# Reading an antibody interface on a DUF7344 protein

The surface covered by our antibody was a patch of loops, short strands and neighboring helix, rich in glutamate and arginine. It belonged to a DUF7344 domain-containing protein from Natronoarchaeum. All the complexes we will look at were modeled, so every binding outcome is a prediction rather than a measurement.

The target sequence: MIPAHDILDALAHGRRRNVCEVVAAAEREFLPLEEVSERVASRDHDGADPQTVRVELHHVHLPKLDDAGLLEYDHELNTVRYESDPVVESIADGAEPLEAARALTDAE

The starting antibody Fv, with heavy and light chains each numbered sequentially: VH: EVHLLESGGNLVQPGGSLRLSCAASGFTLSDYSSSWVRQAPGKGLEWVSGVSWRMKRKDYADAVKGRFTITRDNSKNTLYLQMNSLRAEDTAIYYCAKKEQLRKGLAMDSWGQGTLVTVSS VL: DIQMTQSPSSLSASVGDRVTITCQASQDISIYLAWYQQKPGKAPELRIYDASNLHTGVPSRFSGSGSGTDFTFTISSLQPEDIATYYCQQDYTNKYTFGPGTKVDIK

On the target, one loop carried E27, R28 and E29, leading into a strand with F30 and P32. Nearby lay E35 on a helix, E72 and R81 on strands, and E83 on another loop. Each design was built on, and compared with, the best one so far, which I will call the baseline.

## 1. Heavy L102F + light Y32L

Heavy L102 rested against target L77, while light Y32 lay against target R28 and E35 and hydrogen-bonded to E35. The pair was expected to weaken binding greatly, and was dropped. The model could not place this antibody reliably. Leucine cannot make tyrosine's hydrogen bond, and phenylalanine needs more room, so either replacement could have been responsible.

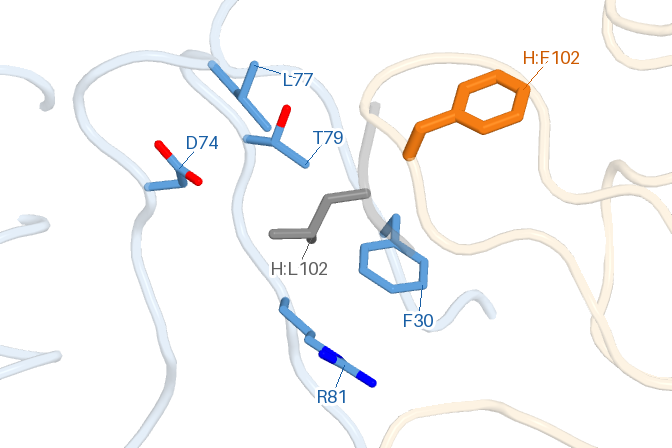
Heavy L102F near target F30, L77 and T79, with the old side chain gray, the new one orange and target residues blue. Dashes in these pictures mark polar contacts in a single prediction; the text follows the consensus of the predictions, so the two can differ.

## 2. Heavy M55G + K56L

Heavy M55 only grazed target E83, while heavy K56 leaned on it and formed a backbone hydrogen bond. The predicted binding outlook was neutral, so the baseline stayed. Glycine and leucine preserved those contacts. A backbone bond can survive a change of side chain, which may explain the tolerance.

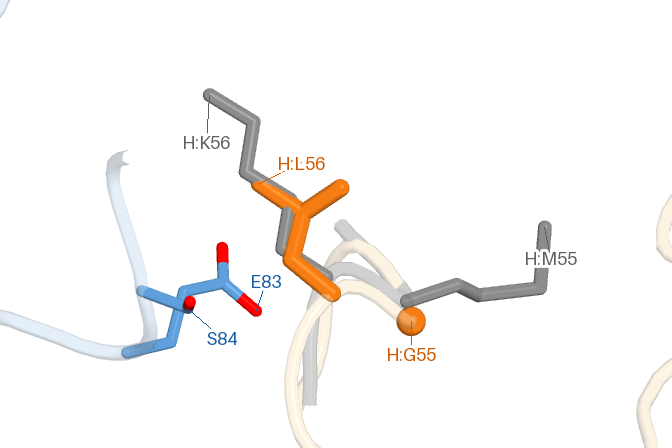
Heavy M55G + K56L beside target E83 and S84.

## 3. Light N94Y

Light N94 hydrogen-bonded to the backbone of target E27 and E29, and also paired its own backbone with E27. The prediction was that N94Y probably impaired binding, and it was not kept.

Tyrosine retained the backbone pairing and reached the backbone of target Y82, but gave up asparagine's other bonds. Elsewhere, heavy K99 lost its salt bridge to target E29, and light D91 its backbone bond to target R28. A small amide seemed to fit this loop better than a long ring.

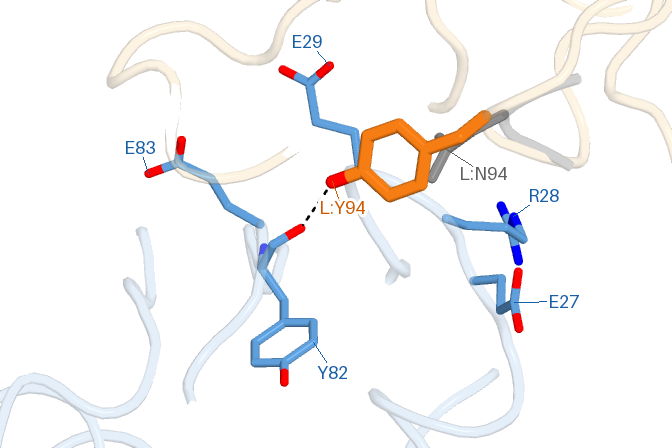
Light N94Y among target E27, R28, E29 and Y82.

## 4. Heavy S52T + K104Y

Heavy S52 hydrogen-bonded to target E83, and heavy K104 had no lasting contact with the target. Together, the replacements were expected to improve binding, and this design became the baseline.

Threonine kept the bond and also touched target E29, while tyrosine settled against target P32. Light Y92 gained a backbone bond to target R28, although the salt bridges from heavy K99 to target E29 and from light D91 to target R28 were lost. Closer packing may have outweighed them, but we cannot divide the credit between the replacements.

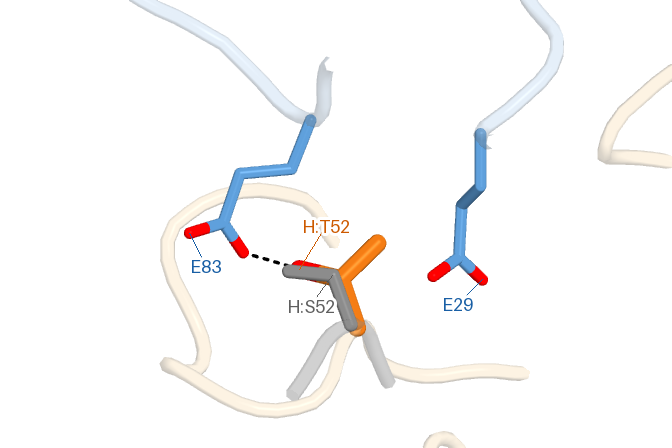
Heavy S52T with target E29 and E83.

## 5. Heavy S33Y + Q101L

Heavy S33 donated a hydrogen bond to target E29, and heavy Q101 lay against target F30. Here the computed outlook for binding was strongly negative, and the baseline held. No dependable complex emerged. Tyrosine may have been too long for serine's place, though this design alone could not separate that from the leucine's effect.

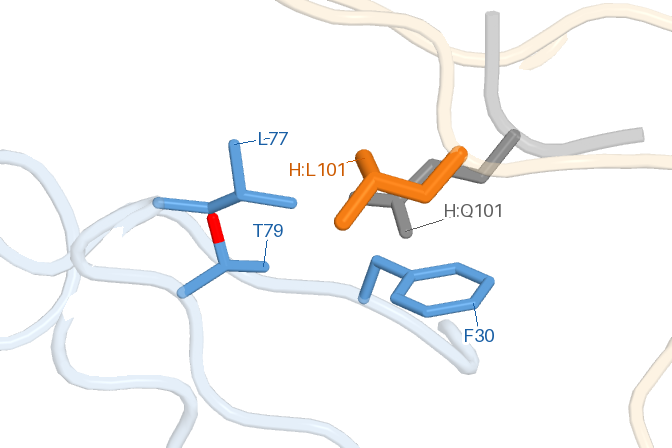
Heavy Q101L near target F30, L77 and T79.

## 6. Heavy R54K + Q101Y

Heavy R54 formed salt bridges with target E72 and E83, plus a backbone bond to E83. Heavy Q101 still touched target F30. As modeled, the pair probably impaired binding, and it was set aside.

Lysine kept the E72 bridge and the backbone bond but lost the E83 bridge. Tyrosine stayed against F30 and added a hydrogen bond to target T79. Arginine's broader charged group may have suited the site better, or the new ring may have carried a cost that the contacts did not reveal.

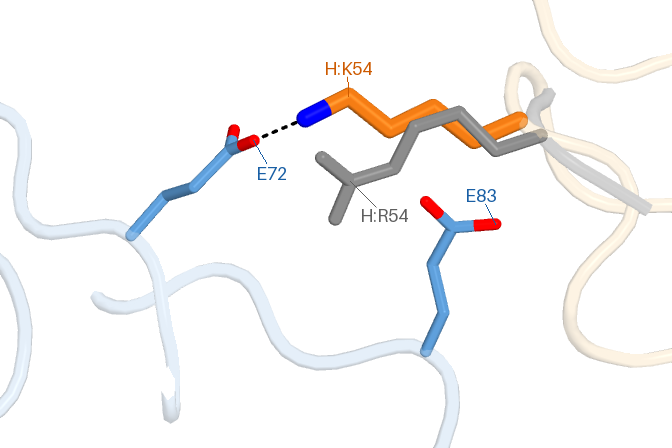
Heavy R54K with target E72 and E83.

## 7. Heavy R54N + light Y92W

Heavy R54 again began bridged to target E72 and E83, while light Y92 made a backbone bond to target R28. This combination was expected to weaken binding severely and went no further. Its placement on the target was uncertain. Short, neutral asparagine cannot form salt bridges, a plausible cause, although the bulkier tryptophan could also have interfered.

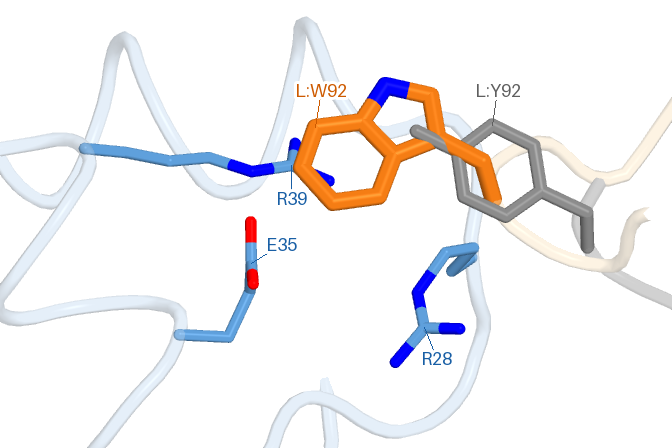
Light Y92W near target R28, E35 and R39.

## 8. Heavy R57L + L106F

Heavy R57 formed a salt bridge with target E27 and touched E83, while heavy L106 sat against target E29 and F30. The predicted effect on binding was negative, so neither replacement was carried forward.

Leucine retained only the E83 contact, and phenylalanine traded E29 for target T79. New contacts appeared around target R81 and Y82, but light Y92 lost its bond to target R28. I read this as a loosened hold on the target's E27–E29 loop, to which either replacement could have contributed.

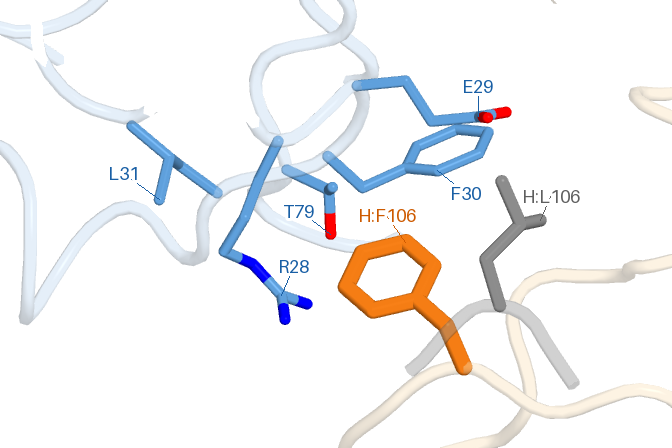
Heavy L106F among target E29, F30 and T79.

## 9. Heavy T52K + L106N

Heavy T52 touched target E29 and hydrogen-bonded to E83, and heavy L106 covered target E29 and F30. By prediction, these replacements probably impaired binding badly, and the baseline remained.

Lysine reached E83 without making a hydrogen bond or salt bridge, and asparagine merely brushed the target. Heavy Q101 also left target F30. Although heavy K99 regained its bridge to E29, that apparently could not make up for losing a hydroxyl and a nonpolar surface. A positive charge near glutamates did not guarantee a fit.

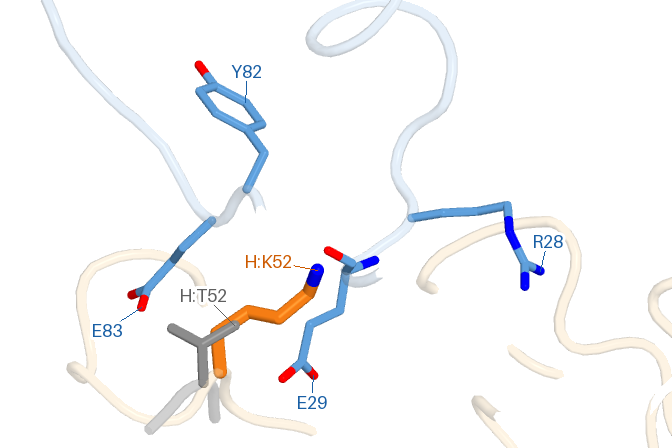
Heavy T52K near target E29, Y82 and E83.

## 10. Light Y32K

Light Y32 lay against target R28 and hydrogen-bonded to target E35. Y32K was expected to weaken binding sharply, and was discarded.

Lysine made no bond to E35 and hardly met R28, although light Y92 now leaned on that arginine. Tyrosine probably suited the site by offering a flat ring to R28 and a hydroxyl to E35. Lysine lacks both, as did the leucine in design 1.

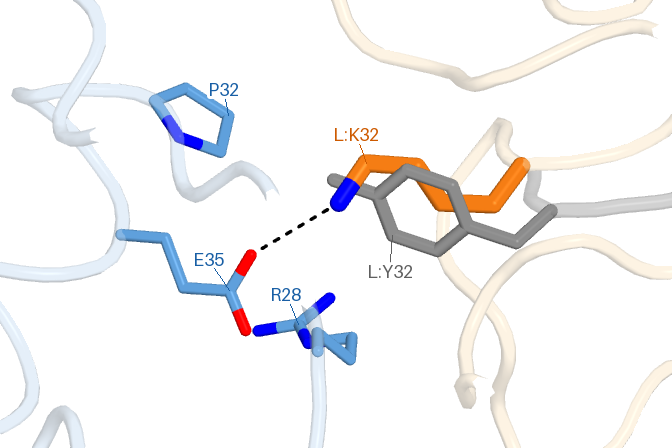
Light Y32K with target R28, P32 and E35.

## 11. Heavy W53I

Heavy W53 rested its large ring against target R81 and E83. The modeled binding outlook was positive, and W53I entered the baseline.

Isoleucine gave up those contacts, and a backbone hydrogen bond to target E29 appeared. The smaller side chain may have let the heavy loop settle closer. Meanwhile, heavy R54 moved near the like charge of target R81 and lost its E83 salt bridge. That bridge was therefore dispensable here, which cautions us against blaming design 6 on its loss alone.

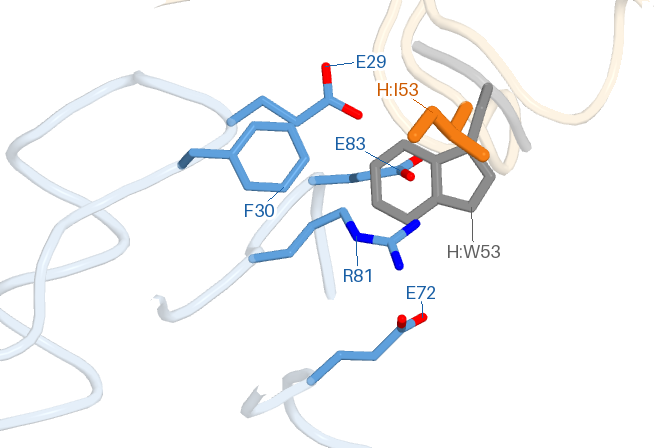
Heavy W53I among target E29, R81 and E83.

## 12. Heavy S33K + K56Y

Heavy S33 hydrogen-bonded to target E29, and heavy K56 held target E83 through packing and a backbone bond. In the prediction, the pair probably did great harm to binding, and it was dropped. The model found no convincing arrangement. Heavy position 56 had accepted leucine, so suspicion leaned toward the long lysine at 33, without clearing the tyrosine.

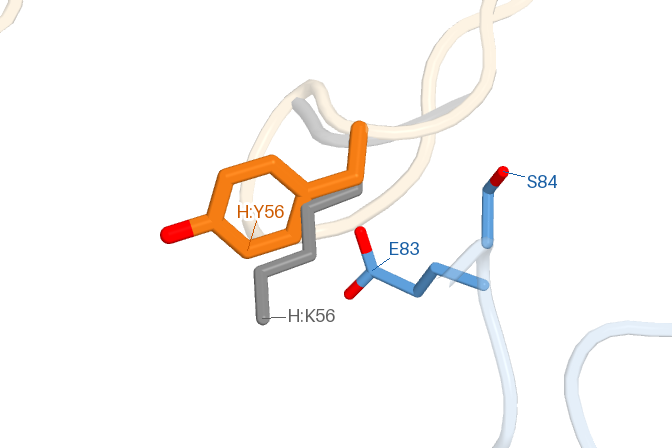
Heavy K56Y near target E83 and S84, laid onto the baseline's pose.

## 13. Heavy S33F + R57Y

The starting contacts here were heavy S33's bond to target E29, and heavy R57's salt bridge to target E27 and contact with E83. These replacements were expected to weaken binding drastically, and the baseline stood. Again the complex was unresolved. Every larger residue at heavy 33 had now fared badly, suggesting a tight space, but each had come with another replacement, here one that removed a positive charge.

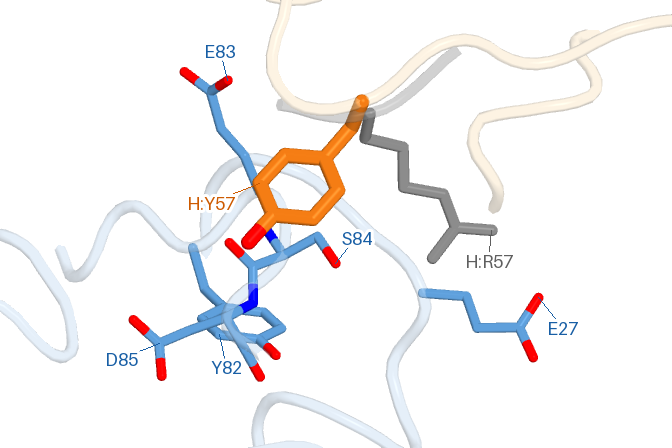
Heavy R57Y near target E27, Y82 and E83, laid onto the baseline's pose.

## 14. Heavy S34M + Q101L

Heavy S34 had no persistent target contact, while heavy Q101 lay against target F30. The computed outlook for binding was favorable, and both replacements joined the baseline.

Leucine kept the F30 contact, and methionine remained off the interface. Leucine may have matched the aromatic ring better, or methionine may have steadied the antibody internally; the contacts did not settle it. Leucine's presence here also made S33Y the likelier problem in design 5.

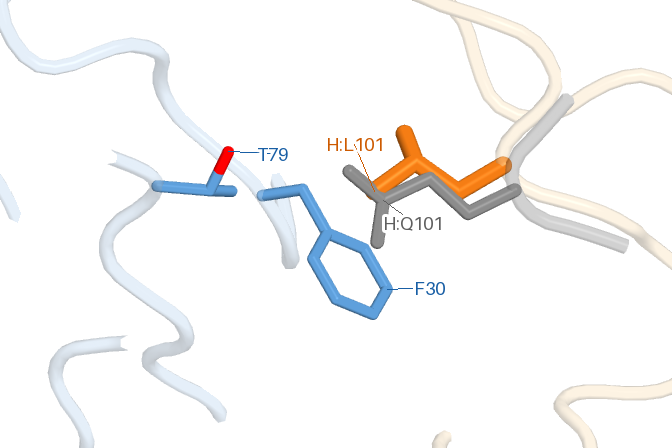
Heavy Q101L beside target F30 and T79.

## 15. Heavy T52V

Heavy T52 touched target E29 and E83 and hydrogen-bonded to E83. As predicted by the model, T52V probably impaired binding severely, and it was not kept. No trustworthy pose remained. Valine is nearly threonine's shape, with a methyl in place of the hydroxyl, so the hydrogen bond was the likely missing piece. That also fitted the earlier results with serine and lysine.

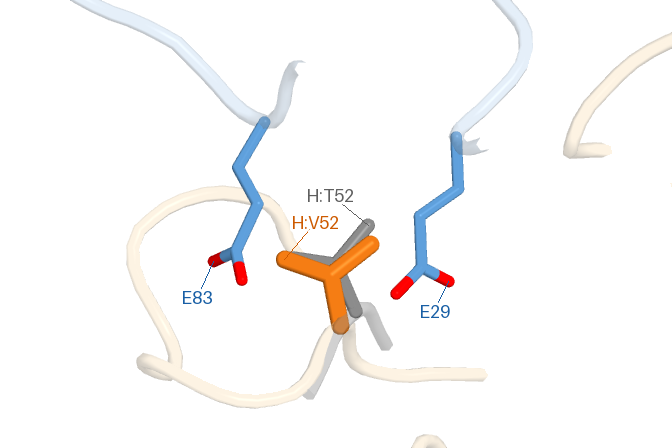
Heavy T52V with target E29 and E83.

## What this surface wanted

The best design overall was design 14, carrying heavy S34M + S52T + W53I + Q101L + K104Y and an unchanged light chain. Its interface was modeled with confidence, and its predicted binding was far better than the start's.

Its sequence: VH: EVHLLESGGNLVQPGGSLRLSCAASGFTLSDYSMSWVRQAPGKGLEWVSGVTIRMKRKDYADAVKGRFTITRDNSKNTLYLQMNSLRAEDTAIYYCAKKELLRYGLAMDSWGQGTLVTVSS VL: DIQMTQSPSSLSASVGDRVTITCQASQDISIYLAWYQQKPGKAPELRIYDASNLHTGVPSRFSGSGSGTDFTFTISSLQPEDIATYYCQQDYTNKYTFGPGTKVDIK

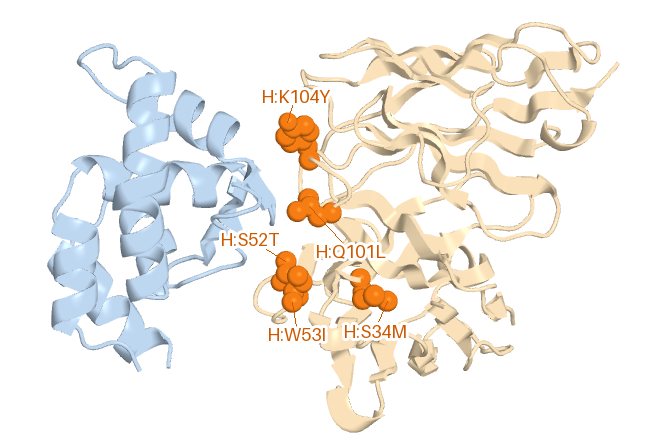
The whole final complex, with the target pale blue, the antibody pale orange and side chains that differ from the start as orange spheres.

The predictions favored precise hydrogen bonding to the target's loops and helix. The clearest cases were a small hydroxyl at heavy 52 for target E83, tyrosine at light 32 for target R28 and E35, and asparagine at light 94 for the backbone of target E27 and E29. At heavy 53, isoleucine was preferred to tryptophan.

With less certainty, since these replacements came in pairs, they favored serine at heavy 33 for target E29, and arginines at heavy 54 and 57 for target E72 and E27. They also favored leucines at heavy 101 and 106 against target F30, and tyrosine at heavy 104 against target P32. Heavy 55 and 56 tolerated glycine and leucine.

What they argued against was enlarging heavy 33 or light 94, removing the hydroxyl at heavy 52, and swapping a well-fitted neutral side chain for lysine just because a glutamate lay nearby.